How does a protein grip a surface where carboxylates sit right beside greasy side chains? Charged groups are costly to pull out of water, nonpolar ones gain from being covered, and a binder has to deal with both at once. That is the problem posed by our target, a VapC family toxin of a type II toxin-antitoxin system from Myxococcales. The binder is a nanobody, numbered sequentially along its chain rather than by an antibody scheme. All the structures and binding outcomes we will discuss are computed; none is measured.

Here is the target: MRLLLDTCALLWFVDDADQLSATARQQLADGDNEVFVSVASYWEIVIKYHKGRLELPCEPDEWFSAAVAEDALLDVEAPDITALHRLGSPGEHKDPFDRLLIATASRLDLAIVTSDVRFAPYGVKVVW

And here is the starting nanobody: QVQLQESGGGLVQAGGSLRLSCAGSGRTFSKYHVAWFRQAPGKEREFVSSISSRGVPIVYRDSVKGRFTIARDNAANAVYLQMNSLKPEDTAVYYCAAIYIMEGERYWGQGTQVTVSS

Here is the predicted structure of the unmutated complex.
Amino acid sequence: MRLLLDTCALLWFVDDADQLSATARQQLADGDNEVFVSVASYWEIVIKYHKGRLELPCEPDEWFSAAVAEDALLDVEAPDITALHRLGSPGEHKDPFDRLLIATASRLDLAIVTSDVRFAPYGVKVVW
Amino acid sequence: QVQLQESGGGLVQAGGSLRLSCAGSGRTFSKYHVAWFRQAPGKEREFVSSISSRGVPIVYRDSVKGRFTIARDNAANAVYLQMNSLKPEDTAVYYCAAIYIMEGERYWGQGTQVTVSS
């Protein structure tokens, strides 16, 4: 499968957190799966770090690069500005980072690893 | 809640070695990322090295790469910093920190003094 981590799933995966579901954990550990992360998640993490809403053991760029390399994550750098503009609102999903992830997953045909039920109404495949 | 206790500091001559220990309390210590920081007199606290809760990845400050090695032993609830080829510039109080990223948790030990004489 080709998987896109949402920001919370990425953080729970790196922390080895119990909040990561058994299904998500199995899919992320499966060597036949390609696991993607978006620059949108990196940006959300940087914002939260500067606001004091999360702690990192080192600077955000060093932390993210080390995590990506260790878990062989594939970086999706290009913003999807056209898909974002045309993305509907079947739910009241207001988080701009989540909307970018949905648009990216839809364009690249990725399944989103997320616990947030509000992703499915956009027609993206959800793994949890 | 995690409590940390550093040990292993002391006085050593340049070129010598010390091994610092960061002992964690509680069975959840293995879930924390651990980092070493140091603070010399009149300077800001600076990052030295970190080890993820899973044991990798490991990060080093450039000035200690090749001289310092961080390791963890989850059975002993401890993280170690092996410091080789010590220089007078390494003189500082060394602190360990336990970090749980998602919850914004950071806990500090009380520090251990490392003094490197010429």
């Amino acid at each position: 499968m080709r998987l896109l981590l949402d920001t919370c799933a990425l953080l729970w995966f790196v922390d080895d957190a119990d909040q990561l579901s058994a299904t998500a954990r199995q899919q992320l550990a499966d060597g036949d799966n390609e696991v993607f992360v978006s620059v949108a998640s990196y940006w959300e993490i940087v914002i939260k770090y500067h606001k004091g809403r999360l702690e990192l053991p080192c600077e955000p760029d060093e932390w993210f690069s080390a995590a990506v390399a260790e878990d062989a994550l594939l970086d999706v750098e290009a913003p999807d500005i056209t898909a974002l503009h045309r993305l509907g609102s079947p739910g009241e999903h207001k988080d701009p980072f989540d909307r970018l992830l949905i648009a990216t997953a839809s364009r690249l045909d990725l399944a989103i690893v997320t616990s947030d039920v509000r992703f499915a109404p956009y027609g993206v495949k959800v793994v949890w | 809640q995690v409590q940390l206790q550093e040990s292993g500091g002391g006085l050593v001559q340049a070129g010598g070695s010390l091994r610092l220990s960061c002992a964690g309390s509680g069975r959840t210590f293995s879930k924390y990322h651990v980092a070493w920081f140091r603070q010399a007199p009149g300077k800001e606290r600076e990052f030295v090295s970190s080890i993820s809760s899973r044991g990798v990845p490991i990060v080093y400050r450039d000035s200690v790469k090749g001289r310092f090695t961080i390791a963890r032993d989850n059975a002993a609830n401890a993280v170690y910093l092996q410091m080789n080829s010590l220089k007078p510039e390494d003189t500082a109080v060394y602190y360990c920190a336990a970090i749980y990223i998602m919850e914004g948790e950071r806990y500090w030990g009380q520090g251990t003094q490392v003094t490197v004489s010429s």

At the outset, the binder's CDR1 and CDR2 reach the target's acidic loop around Asp15 and the helix carrying Glu70 and Asp71, while CDR3 lies along the target's loop from Leu54 to Pro57. Each mutant is compared with the working design, the best so far, and edits always refer to the binder.

We begin with I99T+G104S, which is predicted to impair binding severely. In CDR3, Ile99 rests against the target's Glu55, Leu56 and Pro57, while Gly104 only grazes that loop. Threonine offers less nonpolar surface and serine restricts the backbone more than glycine, but the mutant cannot be placed reliably, so the cause stays open.

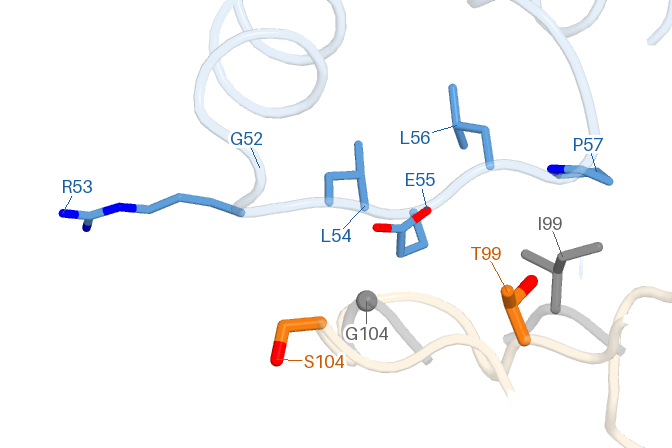
I99T+G104S beside the target's Leu54 to Pro57, with old side chains gray, new ones orange and target residues blue. Throughout, dashed lines are the polar contacts of just the one model drawn; the text follows the consensus of the predictions, so the two can differ.

With V56T+M102E, predicted affinity falls. In CDR2, Thr56 keeps little of valine's contact with the target's Glu70. In CDR3, Met102 covers the target's Leu11 and Trp12 and hydrogen-bonds through its backbone to Asp15; glutamate retains only Trp12. A carboxylate is probably ill suited to a greasy patch beside an aspartate.

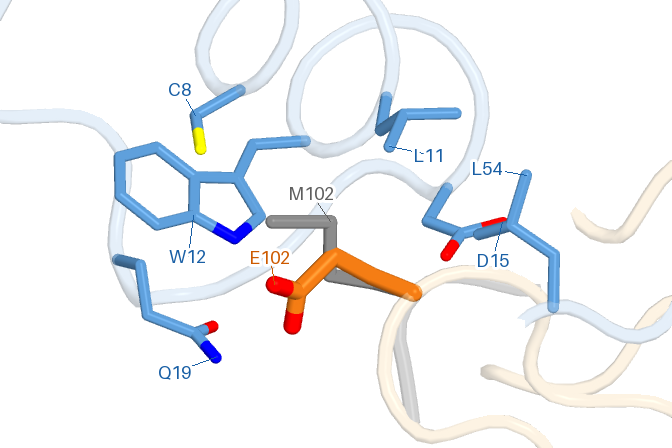
M102E near the target's Leu11, Trp12 and Asp15.

The mutant I101L+E105N is predicted to bind more weakly. The binder's Ile101 lies along the target's Leu54 to Pro57, with backbone hydrogen bonds to Asp15 and Glu55. Leucine loses those bonds and touches only Asp15, Leu56 and Trp63. Binder position 105 stays marginal, so the shifted branch point at 101 is the likelier cause.

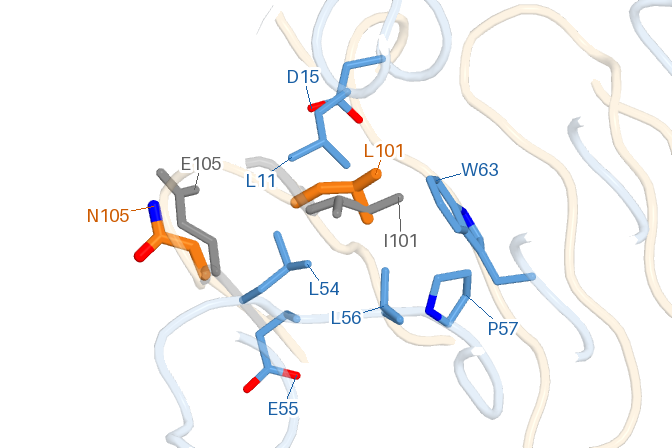
I101L+E105N with the target's Asp15, Glu55, Leu56 and Trp63.

Next is Y32M+P57L, and predicted affinity increases. The binder's Pro57, in CDR2, touches the target's Ala66 and Glu70; leucine extends that to Val14, Trp63 and Ala67, apparently filling a hydrophobic hollow. Neither tyrosine nor methionine at CDR1 position 32 makes lasting target contact, though the credit cannot be divided here. Both edits enter the working design.

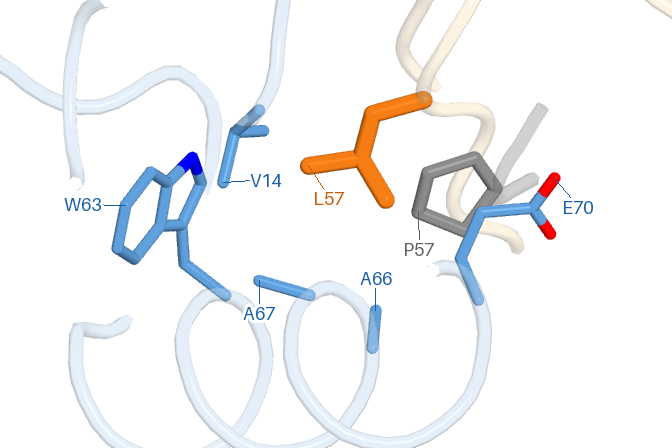
P57L among the target's Val14, Trp63, Ala66, Ala67 and Glu70.

For S50D+R54F, predicted affinity falls sharply. CDR2's Arg54 now forms salt bridges with the target's Asp16 and Asp18, whereas phenylalanine merely leans on Asp16. Binder position 50 still touches the target's Pro57, but with a carboxylate. Removing a positive charge and adding a negative one plausibly both hurt against this acidic surface.

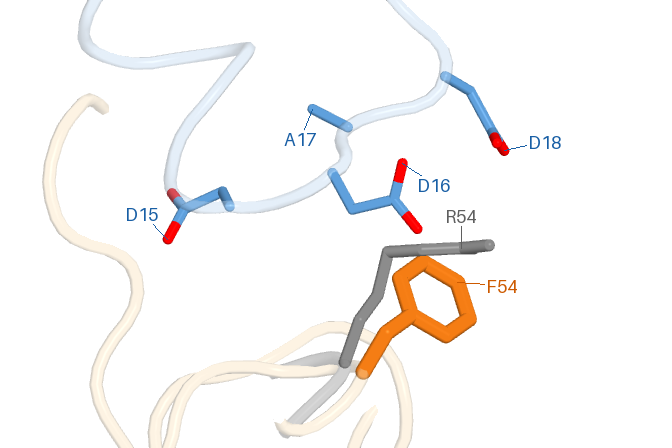
R54F beside the target's Asp15, Asp16 and Asp18.

The pair L57F+I101Y is predicted to impair binding. The binder's Phe57 touches the same residues as leucine. Tyr101 keeps the backbone bond to the target's Glu55 and adds a hydrogen bond to Trp63, while leaving Leu54. The contacts give no clear explanation, though the rings may fit less comfortably.

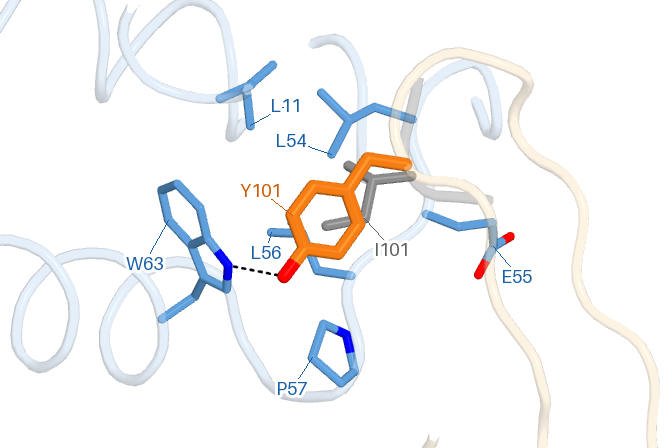
I101Y among the target's Leu11, Leu54, Glu55 and Trp63.

With H33Q+S53G, the nanobody is predicted to bind more tightly. In CDR1, His33 only rests against the target's Asp15, whereas glutamine hydrogen-bonds to both Asp15 and Trp63. In CDR2, Gly53 gives up serine's side-chain bond to Asp15 but keeps the backbone one. The binder's Lys31 also gains salt bridges to the target's Asp16 and Asp18, so the loops may sit better overall. We carry both edits forward.

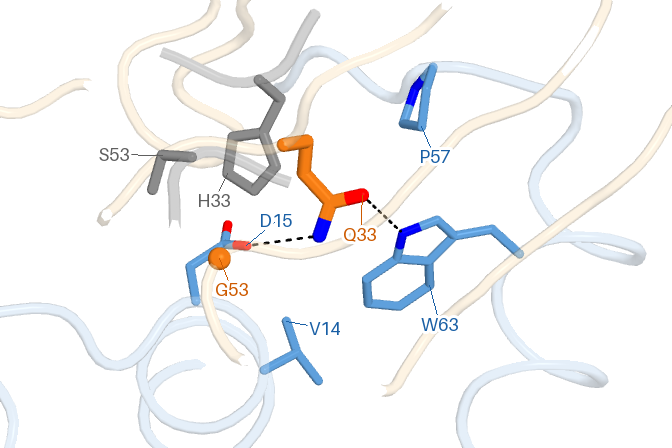
H33Q+S53G around the target's Asp15 and Trp63.

Now take A35R+G53E: predicted affinity decreases steeply. The binder's Ala35 just brushes the target's Pro57, and Gly53 has its backbone against Asp15. The mutant's position on the target is uncertain, so we can only suspect that arginine crowds the interface or that glutamate is repelled by the acidic loop.

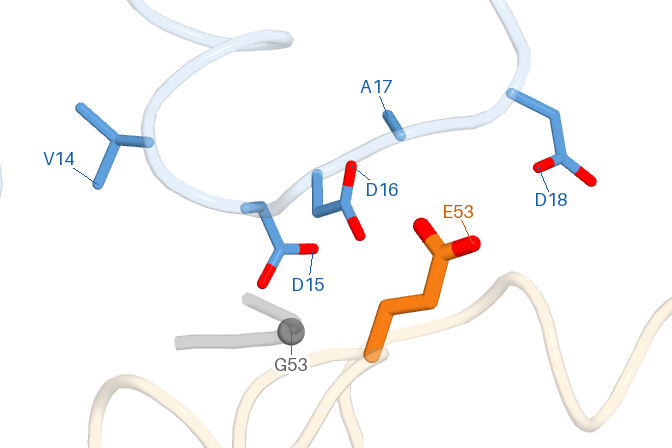
G53E near the target's Asp15, Asp16 and Asp18.

The mutant S50R+L57F is predicted to bind far more weakly. The binder's Ser50 sits against the target's Pro57, and the binder's Leu57 occupies the hollow by Val14 and Trp63. No dependable complex emerges. Since Phe57 could be accommodated in an earlier mutant, the bulky arginine is a reasonable suspect.

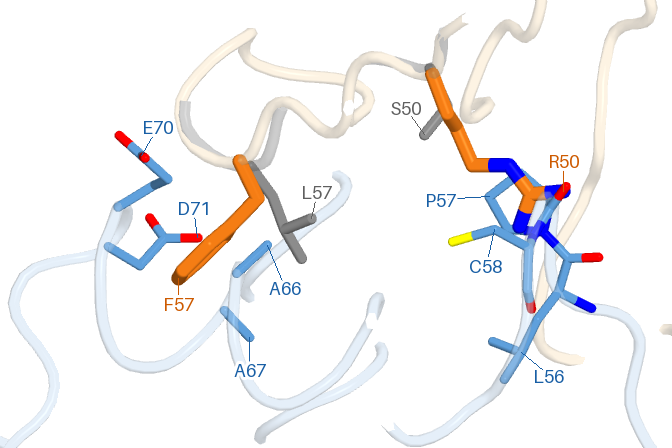
S50R+L57F laid onto the earlier design's pose, near the target's Pro57, Ala66 and Ala67.

The reversion M32Y is predicted to impair binding greatly. The binder's Met32 hardly reaches the target's Asp15, and tyrosine makes no lasting contact, so direct interactions do not explain this. Neighbouring Lys31, however, loses its hydrogen bond and salt bridge to the target's Asp16. Position 32 may act by shaping CDR1.

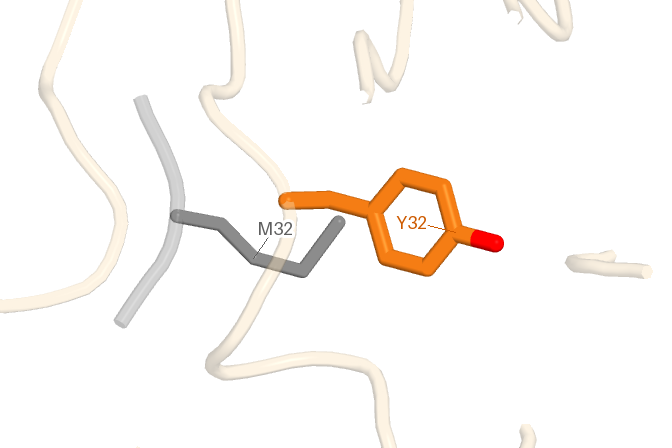
M32Y, with no target residue close enough to be drawn.

With S30K+L57M, predicted affinity is essentially unchanged. CDR1 position 30 only skims the target's Asp15, and the lysine finds no salt bridge. The binder's Met57 covers the target's Val14, Trp63, Ala66 and Ala67 just as leucine does, suggesting that either aliphatic chain can serve. The working design keeps Ser30 and Leu57.

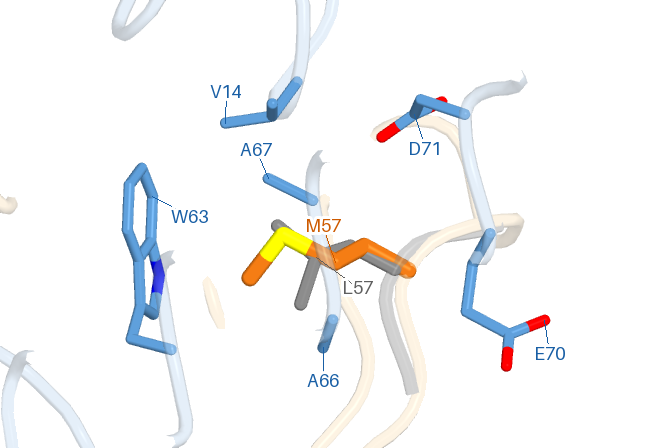
L57M among the target's Val14, Trp63, Ala66 and Ala67.

Predicted affinity decreases for K31Y+I99Y. The binder's Tyr31 trades lysine's salt bridges for contact with the target's Ala17 and a hydrogen bond to Asp18. Tyr99 adds contact with the target's Leu56, but the binder's Ile101 comes away from Leu11 and Trp63. That displacement in CDR3 may outweigh the added surface, although either edit could be responsible.

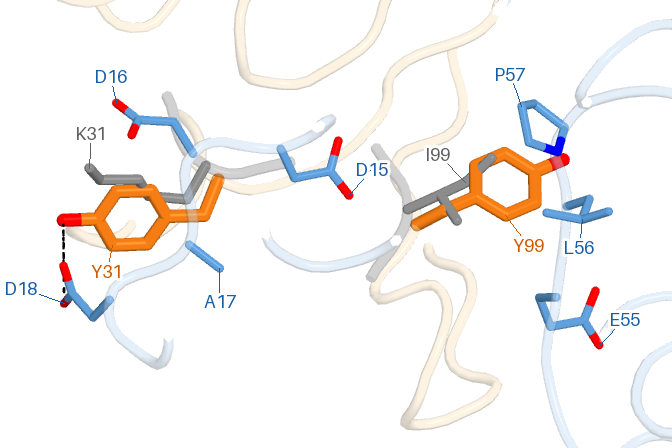
K31Y+I99Y with the target's Asp16 to Asp18 and Glu55 to Pro57.

The combination R54S+I99V is predicted to bind more weakly. In this working design, Arg54 lies over the target's Phe13, Val14 and Asp16 and forms a salt bridge with Asp71. Serine preserves the backbone bond to Val14 but loses Phe13 and the salt bridge. The binder's Val99 keeps isoleucine's partners, which points toward the missing arginine.

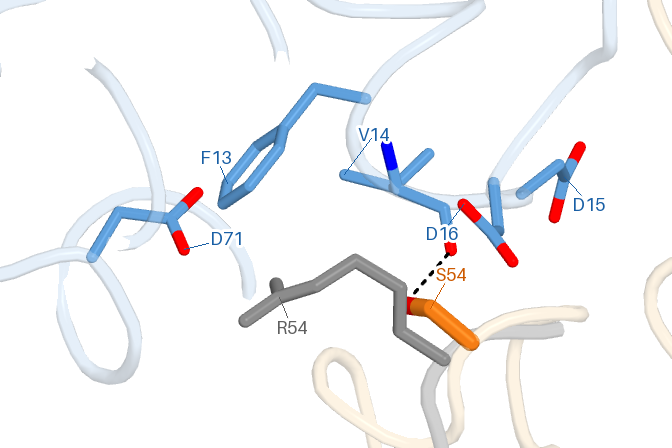
R54S near the target's Phe13, Val14, Asp16 and Asp71.

The single edit G53D makes predicted affinity fall steeply. The backbone bond to the target's Asp15 survives, but the new carboxylate sits close to that of Asp15, and the binder's Lys31 lets go of Asp16. Charge repulsion is the natural inference, and it fits the earlier mutant with glutamate here.

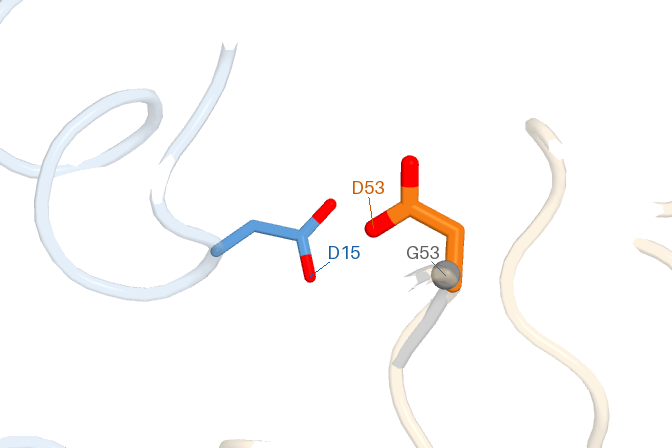
G53D beside the target's Asp15, with the old binder laid onto the new pose.

For M32R+I101H, predicted affinity holds about level. The binder's Arg32 stays peripheral, like methionine, so a flexible chain may be what suits that position. His101 gives up the target's Leu54, Leu56 and Trp63, but keeps the backbone pairing with Glu55 and hydrogen-bonds to Asp15, which the binder's Gln33 releases. Polar gains may offset nonpolar losses. Neither edit is kept.

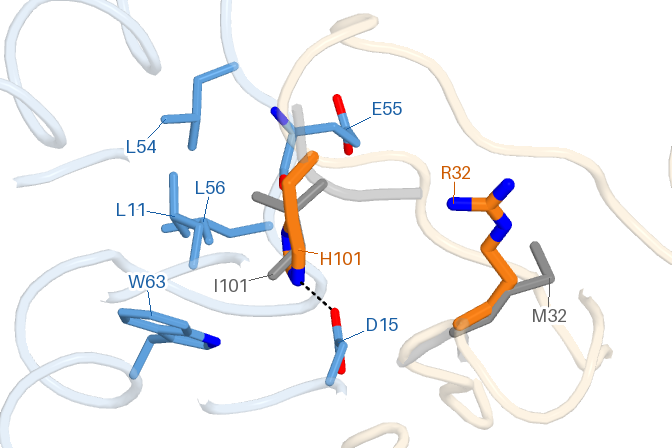
M32R+I101H, with the target's Leu11, Asp15, Glu55 and Trp63.

On its own, Q33T is predicted to improve binding. Glutamine's hydrogen bond to the target's Trp63 goes, but the binder's Thr33 engages Asp15 through both backbone and side chain, and touches the target's Pro57. A short residue with a hydroxyl and a methyl seems well matched to a spot between a carboxylate and a nonpolar ring. Thr33 joins the working design.

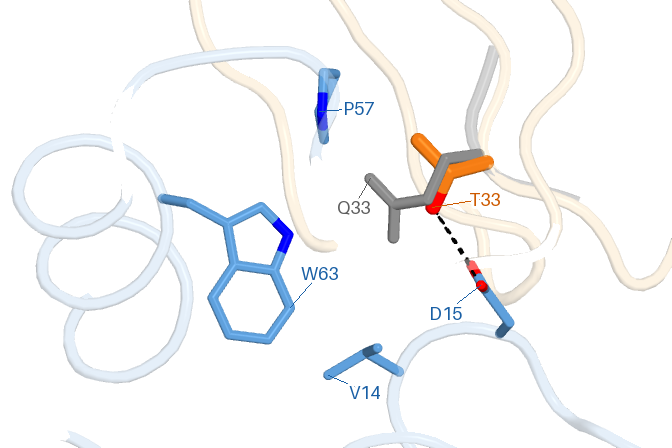
Q33T with the target's Asp15, Pro57 and Trp63.

The edit K31H leaves predicted affinity much as it was. Histidine keeps the contact with the target's Asp16 and the hydrogen bond to its backbone. It loses the salt bridges to Asp16 and Asp18, but also lysine's unfavorable approach to the target's Arg25, and these effects may cancel. Lys31 stays.

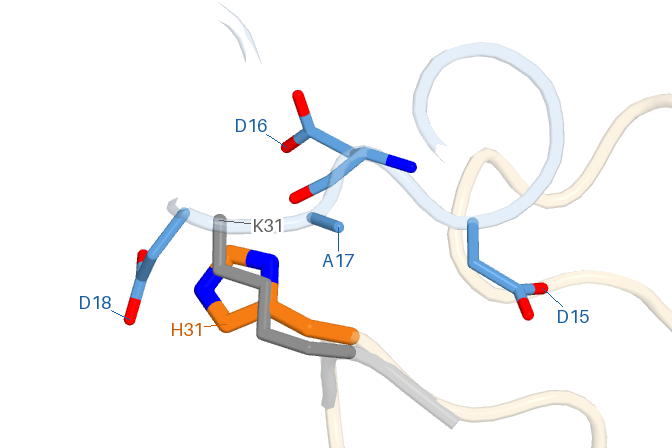
K31H beside the target's Asp16, Ala17 and Asp18.

With S50A+L57R, predicted affinity decreases dramatically. The binder's Ala50 still touches the target's Pro57. Arg57 gains a salt bridge to the target's Asp71 and a hydrogen bond to Phe13's backbone, but abandons Trp63, Ala66 and Ala67, and CDR1 loses bonds to Asp15 and Asp16. A new ion pair seems poor compensation for vacating the hollow, though losing serine's hydroxyl may also matter.

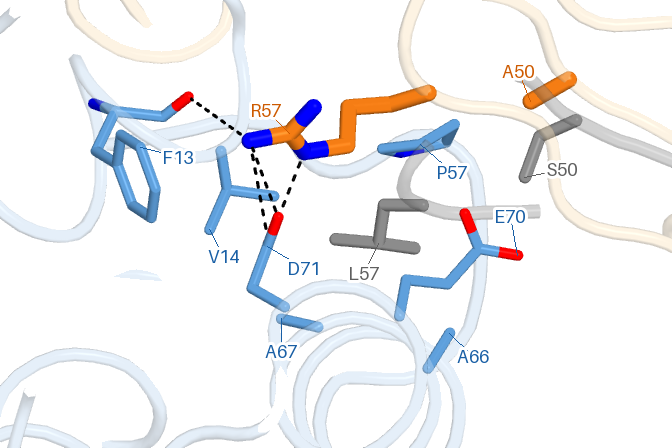
S50A+L57R near the target's Phe13, Pro57, Ala67 and Asp71.

The best design overall therefore carries Y32M+H33T+S53G+P57L. It is predicted to bind far more tightly than the starting nanobody, with a confidently modelled interface.

Its sequence is: QVQLQESGGGLVQAGGSLRLSCAGSGRTFSKMTVAWFRQAPGKEREFVSSISGRGVLIVYRDSVKGRFTIARDNAANAVYLQMNSLKPEDTAVYYCAAIYIMEGERYWGQGTQVTVSS

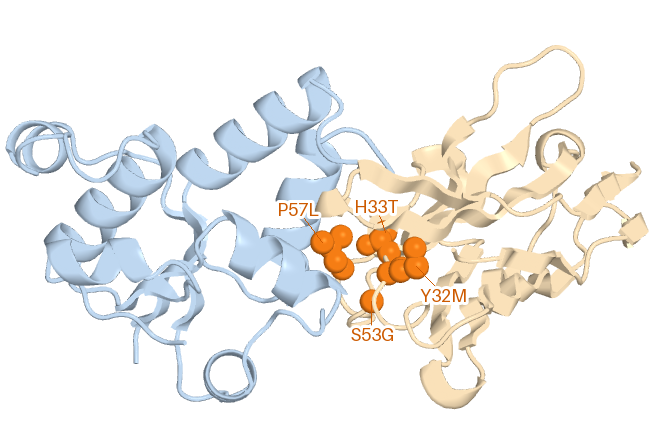
The final complex, with the target pale blue, the binder pale orange and the side chains that differ from the start as orange spheres.

So what does this target want? Around its Asp15, the predictions favor compact, neutral hydrogen-bonding partners: threonine at binder position 33 and glycine's backbone at 53. They favor arginine at 54, stretching over the target's Phe13 and Val14 to Asp71. Lysine or histidine serves at 31, and a flexible residue such as methionine is preferred to tyrosine at 32, despite making almost no contact.

For the nonpolar surfaces, the predictions favor leucine or methionine at binder position 57, in the hollow formed by the target's Val14, Trp63, Ala66 and Ala67. In CDR3, they favor keeping Ile99 against the target's Pro57, Met102 over Leu11 and Trp12, and a residue at 101 that pairs its backbone with Glu55, as isoleucine and histidine do. The framework's Phe47 covers the target's Pro57 and Cys58, and the binder's Arg106 forms a salt bridge with Glu55, though neither has been varied.

The clearest things to avoid are a carboxylate at binder position 53 and tyrosine at 32. On the weaker evidence of paired edits, the predictions also disfavor replacing Ser50 or Arg54, putting arginine at 35 or 57, placing phenylalanine at 57 or tyrosine at 99 or 101, and bringing an acid to 102.